Student: Which surface of the target does this binder cover?

Tutor: The target is general secretion pathway protein E from Rhodopirellula maiorica. The binder, a helical minibinder of 90 residues, lies across a set of largely hydrophobic strands and reaches the more polar loops and helices around them. Every structure and binding effect we discuss is computed, not measured.

Student: The target sequence is: MYSMLRTIAALQPRRSVITIEDPVESIIDSISQSELDPSGGMTLASALRSAVRQDSEVLLVSEIRDPETAEAAMQASLTGHLIFSSLHATDVAATLRRMIQFGVPSYALQSGIRAVLTQRLLRRQCGKCQGDAEQKVHCEACVGTGYRGRVAIADCIFFDGSDPVGDTLSRALDRGVSAAEMRNDAIAAGWVDLRSQAETLAQQGTTDLPEVYRVLGEN

The starting binder is: GKKKAEEKAEALVAEAKALYVKIRQIVDTDPEEALRLFERFIEAAEELFENYKKNGLKVSYAYIELRIMVAAARIQYGNLKELIEKRRKQ

Predicted structure:
């Protein structure tokens, strides 16, 4: 979620691969934006609780970065409202573990989270020089970088019982298994994670492994 | 009216989630069918979005879920399409 919201805001003047039907703009139109200040920790938690009582259908929380905000967002979700928020995490599994680190119990997370959307942008390998070390130095298309344009990768996992990957991730949290075991179980359940998507794009020349490592980190 | 459009959106959300699960199961073995499933979902969702816009309908939970799903699907569709095209050139 965070990556999509940040990417849209940072890239909105250029509107790369995200979409013309920007969900953030549609969501913002349906929410009263003037009444929340997301920079104020405890004040934000109080504002979320107040907004839920005002029967708001959708709430936007700009970032969950502390235990109080995580708890407030989860409580609002559990009372039947749709909470959009962001969180610094590399993929869906990391998102769930981050919420656990903030003190959200696994049972509350399973009941309160509906979906996790993650999205990352990778630089696209330049079509003219193809990133060749000698040719790119003088390439006017990419101005020496070896990259021109972008390509997105995305992952959307549901936690409402309809998605075996979500079910697997939820069970892994209950069992307290390692991050590696969680990932392996999810892949066995059919998860096509962001790294495998990025590596496929690198294998095909759409991007390259250095860019995958820059965006997603090394294994 | 509004209730009927909401029910249609909820039905489409359920169908879309089932399509996503199916796509994951077949994308390696039948990528062209996966591509067709993406196209079917995106077209149906965009028709529903246009109906909401034309009739000034209030955004619902189901509508928002579809927007999120379409955002991910368009990215995955575009990448799959490019993959298929590059394989045909080889």
């Amino acid at each position: 979620m965070y990556s999509m919201l940040r990417t849209i805001a940072a890239l909105q003047p250029r509107r790369s691969v995200i979409t013309i039907e920007d969900p953030v703009e549609s969501i913002i139109d349906s929410i009263s934006q003037s009444e929340l200040d997301p920079s104020g920790g405890m004040t934000l938690a109080s504002a979320l609780r107040s907004a839920v009582r005002q029967d708001s259908e959708v709430l936007l929380v700009s970032e969950i970065r502390d235990p109080e905000t995580a708890e407030a967002a989860m409580q609002a979700s559990l009372t039947g409202h749709l909470i959009f928020s962001s969180l610094h995490a590399t993929d869906v599994a990391a998102t769930l573990r981050r919420m656990i680190q903030f003190g959200v119990p696994s049972y509350a997370l399973q009941s309160g989270i509906r979906a996790v959307l993650t999205q990352r942008l990778l630089r696209r390998q330049c079509g003219k020089c193809q990133g060749d070390a000698e040719q790119k130095v003088h390439c006017e298309a990419c101005v020496g970088t070896g990259y021109r344009g972008r390509v997105a990768i995305a992952d959307c996992i549901f936690f409402d019982g309809s998605d075996p990957v979500g079910d697997t991730l939820s069970r892994a949290l209950d069992r307290g298994v390692s991050a590696a075991e969680m990932r392996n179980d999810a892949i066995a359940a059919g998860w096509v994670d962001l790294r495998s998507q990025a590596e496929t794009l690198a294998q095909q020349g759409t991007t390259d492994l250095p860019e995958v490592y820059r965006v997603l980190g090394e294994n | 009216g509004k209730k009927k459009a909401e029910e249609k959106a909820e039905a489409l959300v359920a169908e879309a989630k089932a399509l996503y699960v199916k796509i994951r199961q077949i994308v390696d073995t039948d990528p062209e069918e996966a591509l067709r499933l993406f196209e079917r979902f995106i077209e149906a969702a965009e028709e529903l979005f246009e109906n909401y816009k034309k009739n000034g309908l209030k955004v619902s939970y189901a509508y928002i879920e579809l927007r999120i799903m379409v955002a991910a699907a368009r990215i995955q569709y575009g990448n799959l399409k490019e993959l298929i095209e590059k394989r045909r050139k080889q």

Is the double mutation V59T and I64V likely to harm binding?

Tutor: No, it is predicted to be neutral. In the binder's loop, Thr59 only grazes the target, as valine does. On helix 3, the shorter Val64 keeps target Leu82 but loses Phe84, apparently at little cost. The starting sequence remains our working design, which changes only when a variant improves on it.

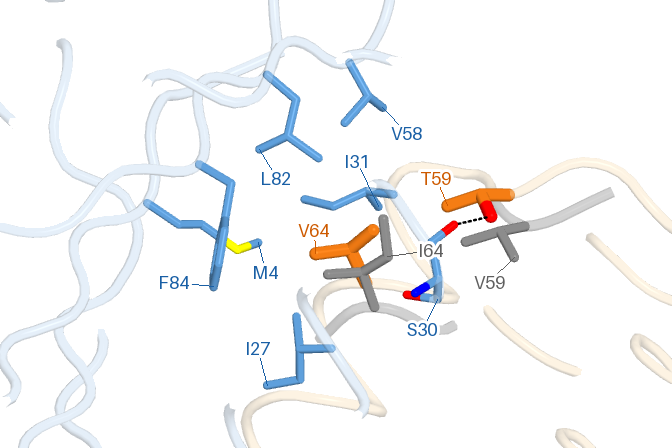
V59T and I64V near target Ser30, Ile31, Leu82 and Phe84, with old side chains gray, new ones orange and target residues blue. The close-ups each come from a single predicted structure, whose polar contacts are dashed; the description keeps to bonds found in a majority of the models.

Student: Is the K58R variant an upgrade or a downgrade?

Tutor: Neither; it is modelled as a sideways move. Binder Lys58 forms a salt bridge from the loop to target Glu57, while arginine finds no lasting partner. That bridge seems to contribute little.

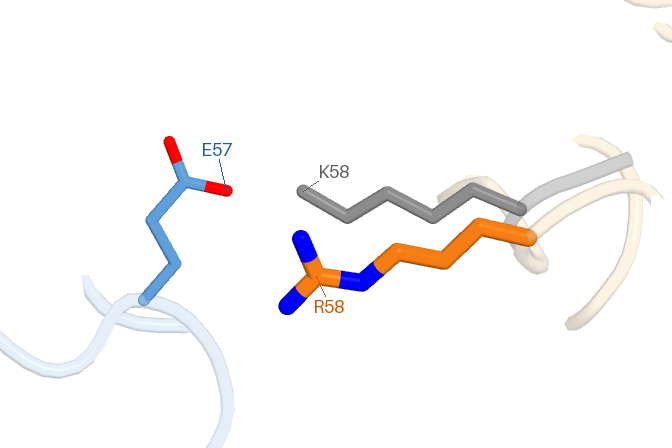
K58R beside target Glu57.

Student: How would you classify binding with N79W: increased, decreased or unchanged?

Tutor: Greatly decreased, in the prediction. Asn79, on binder helix 3, hydrogen-bonds to the backbone of target Ala152 and rests against Leu201. Tryptophan keeps Leu201 but bonds to the backbone of target Gln197 instead. The binder shifts, and its Ile68 and Leu83 lose their packing. Probably the ring is too bulky for a site suited to a small amide.

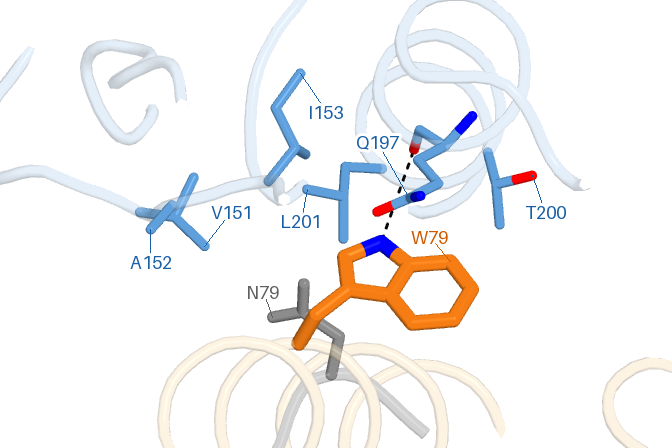
N79W among target Ala152, Gln197 and Leu201.

Student: Does A72M give the target a stronger partner than the working design?

Tutor: No, a weaker one is predicted. Ala72, on binder helix 3, just brushes target Leu117, Ala154 and Cys156. Methionine presses against the first two, but the binder moves. I infer that a small residue here lets the helix sit properly on the strands.

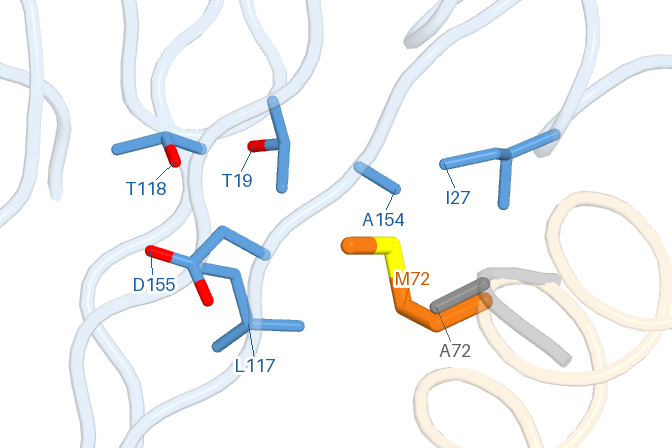
A72M near target Leu117 and Ala154, with the old binder laid onto the new pose.

Student: Rate E46D with K86E: helps, hurts or neutral?

Tutor: It hurts predicted binding. On binder helix 2, Asp46 avoids a close approach to the like-charged target Glu21. On helix 3, however, Glu86 loses the lysine's hydrogen bonds to target Gln204 and Thr206. The binder shifts and its Asn79 disengages too. Neither mutation can be blamed alone.

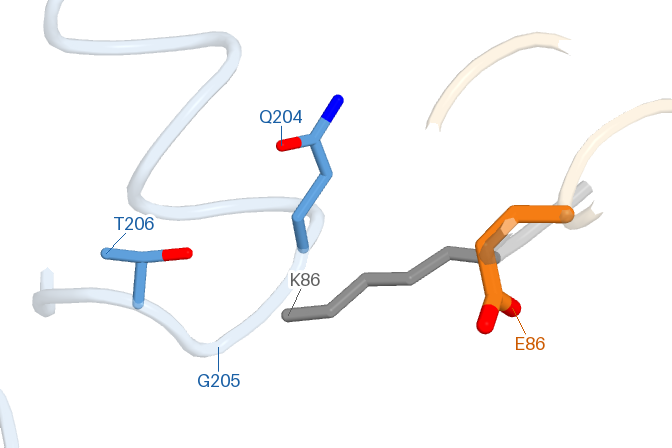
K86E near target Gln204, Gly205 and Thr206.

Student: Is I68M likely to be harmful?

Tutor: No, it is predicted to be beneficial. Ile68, on binder helix 3, contacts target Leu117, and methionine reaches Ala115 as well. A longer, unbranched chain plausibly fits this hydrophobic strand better. Elsewhere, the gains include binder Tyr20 against target Cys156 and binder Glu65 against target Phe158. I68M joins the working design.

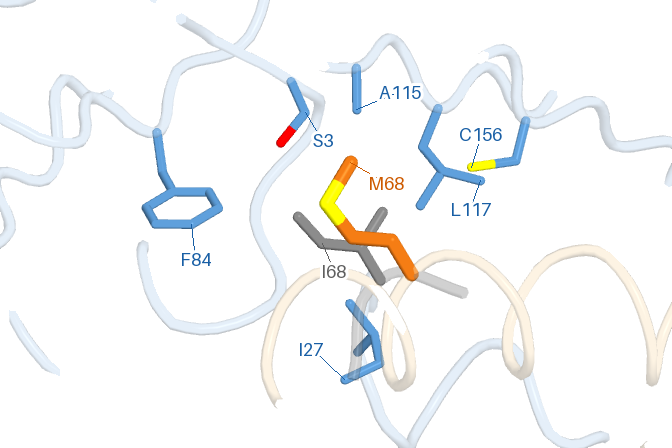
I68M among target Phe84, Ala115 and Leu117.

Student: Is A71Q an upgrade or a downgrade from there?

Tutor: Neither, by the computation. Ala71, on binder helix 3, skims target Pro23 and Leu117. Glutamine settles against Leu117 and hydrogen-bonds to target Gln119, with a shift of the binder. The added contacts bring no clear benefit, so alanine stays.

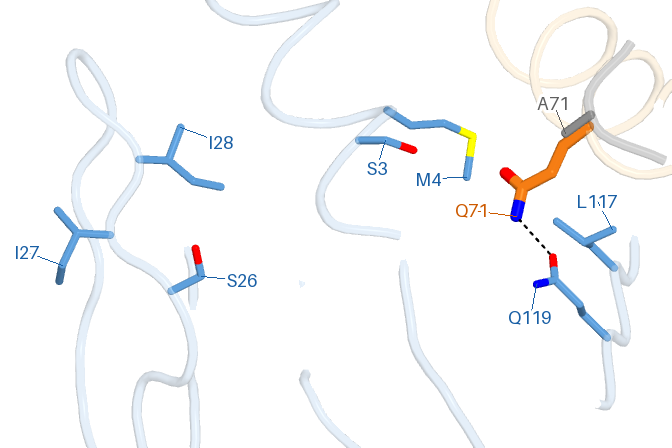
A71Q near target Leu117 and Gln119.

Student: With M68E and N79R together, is binding increased, decreased or unchanged?

Tutor: Predicted binding is sharply decreased. The binder cannot be placed reliably, so there are no new contacts to read. Putting a charge on the hydrophobic patch under binder Met68 could be costly, as could replacing the backbone-bonding Asn79 with a long arginine, but their effects cannot be separated.

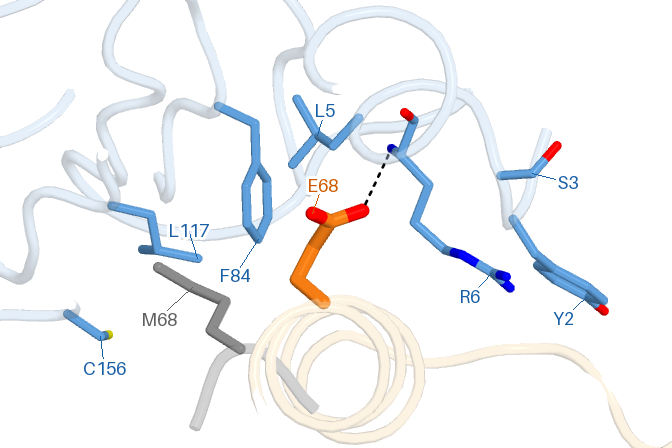
M68E with target Phe84, Leu117 and Cys156.

Student: Do I64E and K86L make a stronger partner?

Tutor: No, an equivalent one is expected, so neither is kept. The binder shifts, but its Glu64 still leans on target Phe84, as isoleucine does. Binder Leu86 stays against target Gln204 without the lysine's hydrogen bonds, which suggests those bonds are dispensable, at least in this pairing.

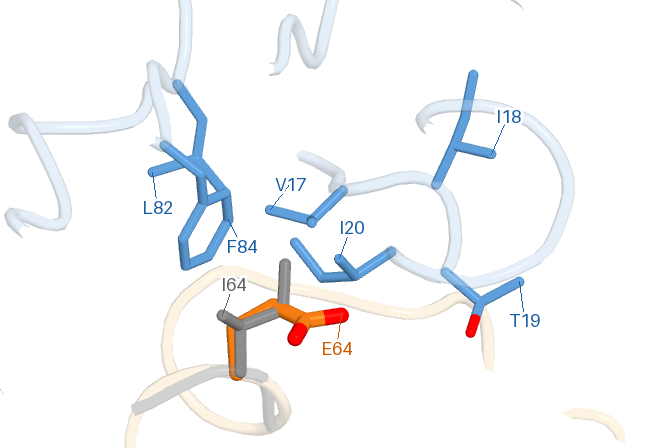
I64E near target Leu82 and Phe84.

Student: Does K17R help, hurt or make no difference?

Tutor: It is predicted to hurt. On binder helix 1, both lysine and arginine lie against target Phe158 and form a salt bridge with Asp160. Arginine also comes near target Arg114, so repulsion may contribute, though that is a tentative explanation.

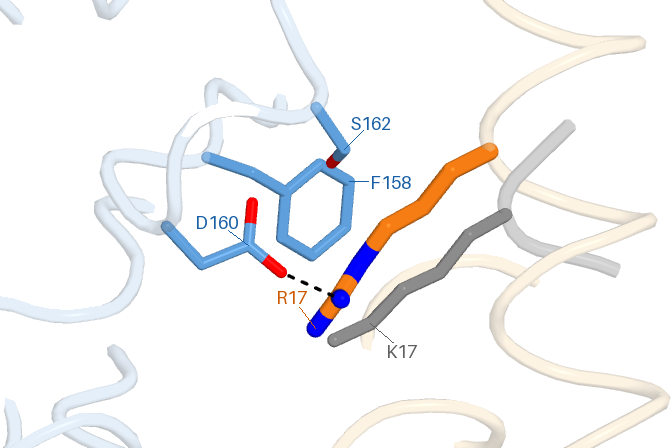
K17R beside target Phe158, Asp160 and Ser162.

Student: Is M69R likely to harm binding?

Tutor: Yes, harm is predicted. Met69, on binder helix 3, rests on target Phe158. Arginine keeps that contact and adds a salt bridge to target Asp160 and a hydrogen bond to Ser162. But the binder moves, gaining contacts through its loop while its Lys17, Tyr20 and Val21 lose packing. The new polar bonds may come at the expense of helix 1.

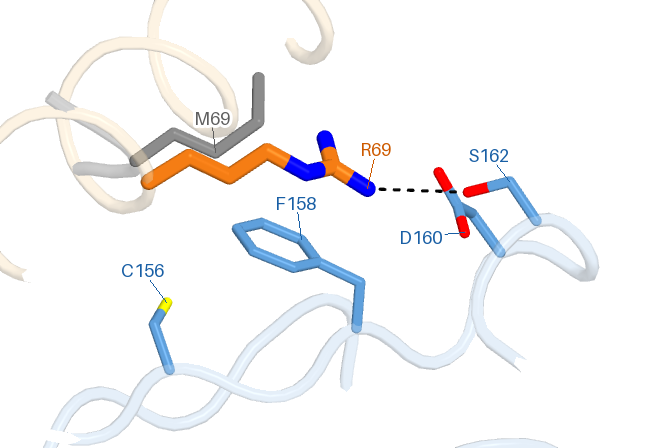
M69R near target Phe158, Asp160 and Ser162.

Student: Upgrade or downgrade for L83A?

Tutor: Neither; predicted binding holds about level. Leu83, on binder helix 3, lies against target Thr200 and Gln204, while alanine hardly reaches Gln204. Binder Glu82 also loses its hydrogen bond to target Thr206. These contacts appear minor, and the working design keeps leucine.

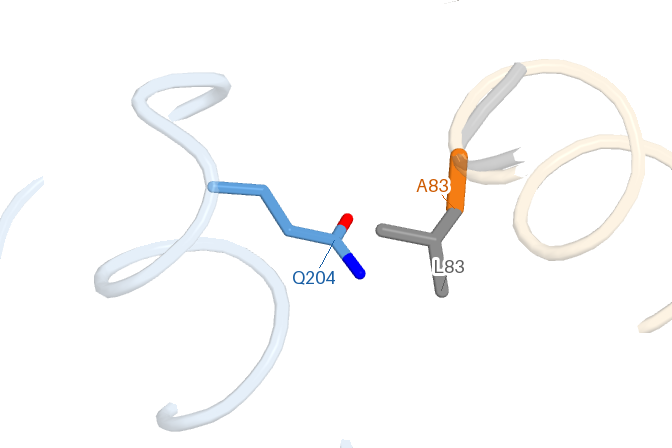
L83A near target Gln204, with the old binder laid onto the new pose.

Student: How would you classify the effect of R74E with E82A?

Tutor: Computed binding is decreased. Both sit on binder helix 3, where position 74 has no stable target contact either way. Ala82 gives up the salt bridge to target Arg124 and the hydrogen bond to Thr206, and in the shifted pose binder Asn79 loses its hold. The lost bridge is a plausible cause, but the charge reversal at 74 may matter too.

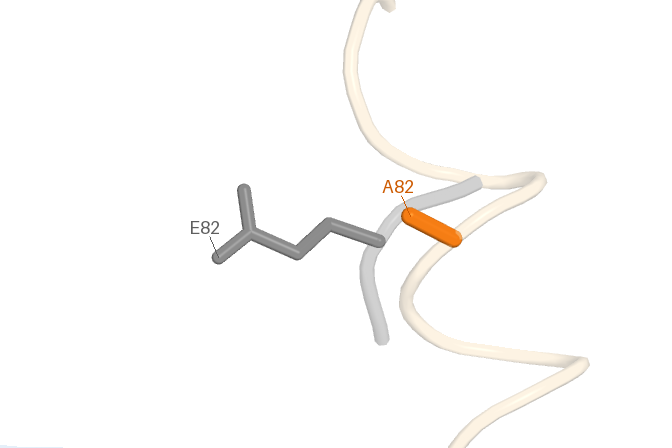
E82A, with the old binder laid onto the new pose and no target residue close enough to be drawn.

Student: Do D28Q and F49Y give the target a stronger partner?

Tutor: Yes, a stronger one is predicted. On binder helix 1, Asp28 has no lasting contact, whereas Gln28 lies against target Val192. A longer, uncharged side chain may suit that hydrophobic neighbor. Position 49, on binder helix 2, has no steady partner before or after, but an indirect effect is possible, so the credit belongs to the pair. Both join I68M in the working design.

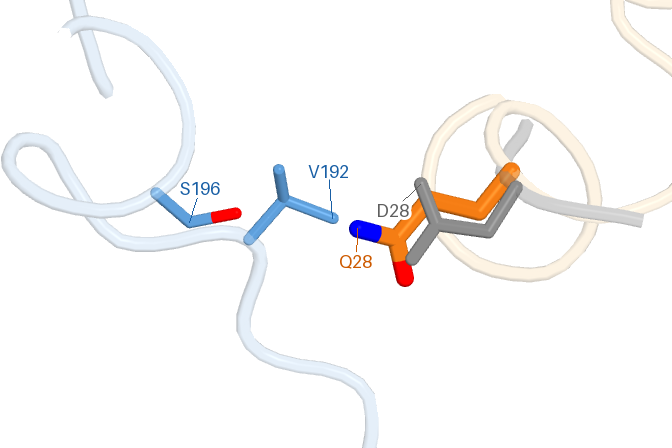
D28Q near target Val192 and Ser196.

Student: How do you rate K17Q with N79I?

Tutor: The pair hurts modelled binding. Binder Gln17 keeps target Phe158 but trades the salt bridge with Asp160 for hydrogen bonds to Asp160 and Ser162. Binder Ile79 nestles among target Ile153, Gln197 and Leu201, yet its side chain cannot bond to the Ala152 backbone. The pose shifts, and binder Glu82 loses its bridge to target Arg124. Either mutation could be responsible.

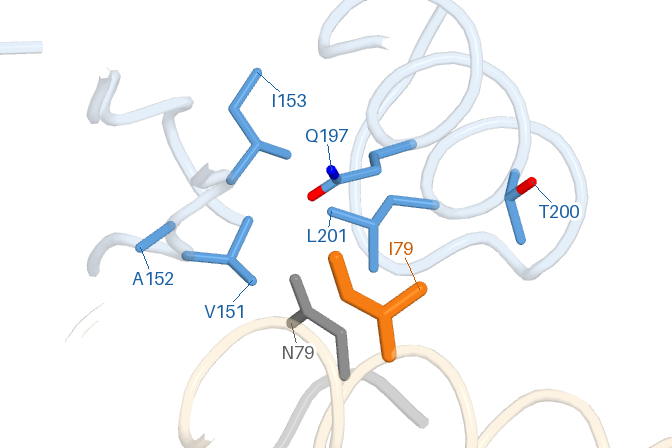
N79I among target Ala152, Ile153, Gln197 and Leu201.

Student: Is E65N likely to be harmful?

Tutor: Yes, it is expected to weaken binding. Glu65, on binder helix 3, forms a salt bridge with target Arg114 and touches Phe158, although it sits near the like-charged Asp160. Asparagine loses all of this, merely grazing target Ala115, and the binder shifts. The bridge and packing seem to outweigh the repulsion.

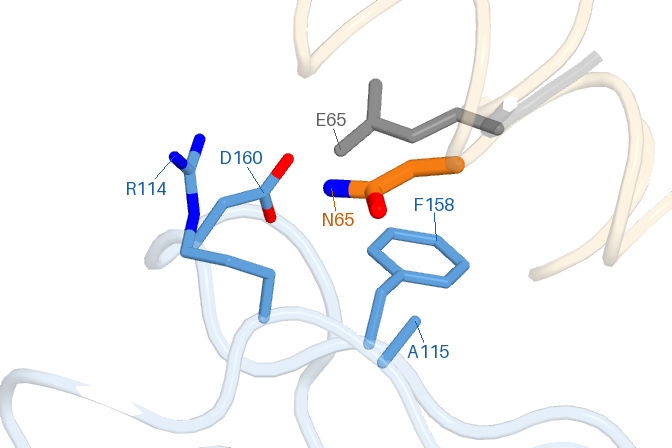
E65N near target Arg114, Ala115, Phe158 and Asp160.

Student: And is E65D an upgrade or a downgrade?

Tutor: Neither; the prediction is a sideways move, so glutamate stays. Binder Asp65 keeps both the bridge to target Arg114 and the contact with Phe158. Since aspartate is about the size of asparagine, the comparison suggests that charge matters more than length here.

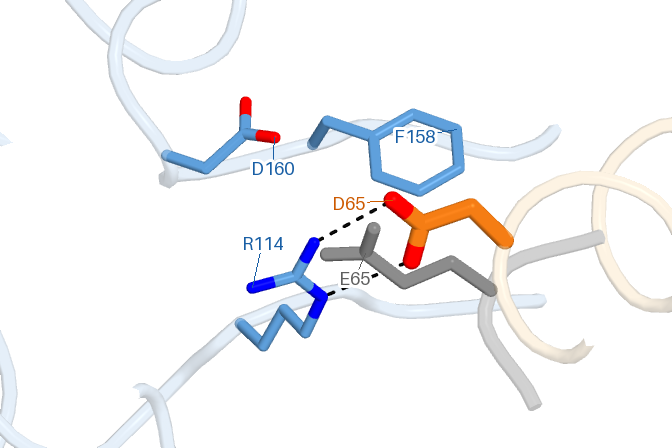
E65D near target Arg114, Phe158 and Asp160.

Student: Which design comes out best overall?

Tutor: The one carrying D28Q, F49Y and I68M. It is predicted to bind far better than the start, with a confidently modelled interface. Its sequence is: GKKKAEEKAEALVAEAKALYVKIRQIVQTDPEEALRLFERFIEAAEELYENYKKNGLKVSYAYIELRMMVAAARIQYGNLKELIEKRRKQ

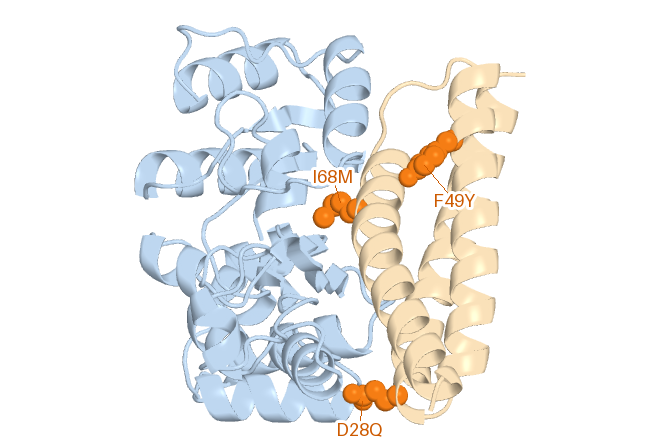
The whole final complex, with the target pale blue, the binder pale orange and the side chains changed by D28Q, F49Y and I68M as orange spheres.

Student: So what does this target want from a binder?

Tutor: The predictions favor a helix that lays hydrophobic side chains along the target's strands: binder Met68 on target Ala115 through Leu117, Met69 on target Phe158, and Ile75 on target Ala152 through Ala154, with a small residue at 72. Beside them, the binder's amides Gln76 and Asn79 bond to the target backbone, and every variant replacing Asn79 fares worse.

Around that core, they favor matched charges: an acid at binder 65 for target Arg114, lysine at 17 for target Asp160, and probably Glu82 for target Arg124. Binder Arg24 pairs with target Asp163, though like Ile75 and Gln76 it is untested by mutation. Gln28 and Tyr49 are favored together, while binder positions 58, 59, 64, 71 and 83 tolerate the changes tried.

The predictions argue against bulk at 72 or 79, against losing the acid at 65, and against charge at 69 and possibly 68. They also favor checking the whole interface after each mutation, because a side chain can gain contacts of its own while the binder loses others elsewhere.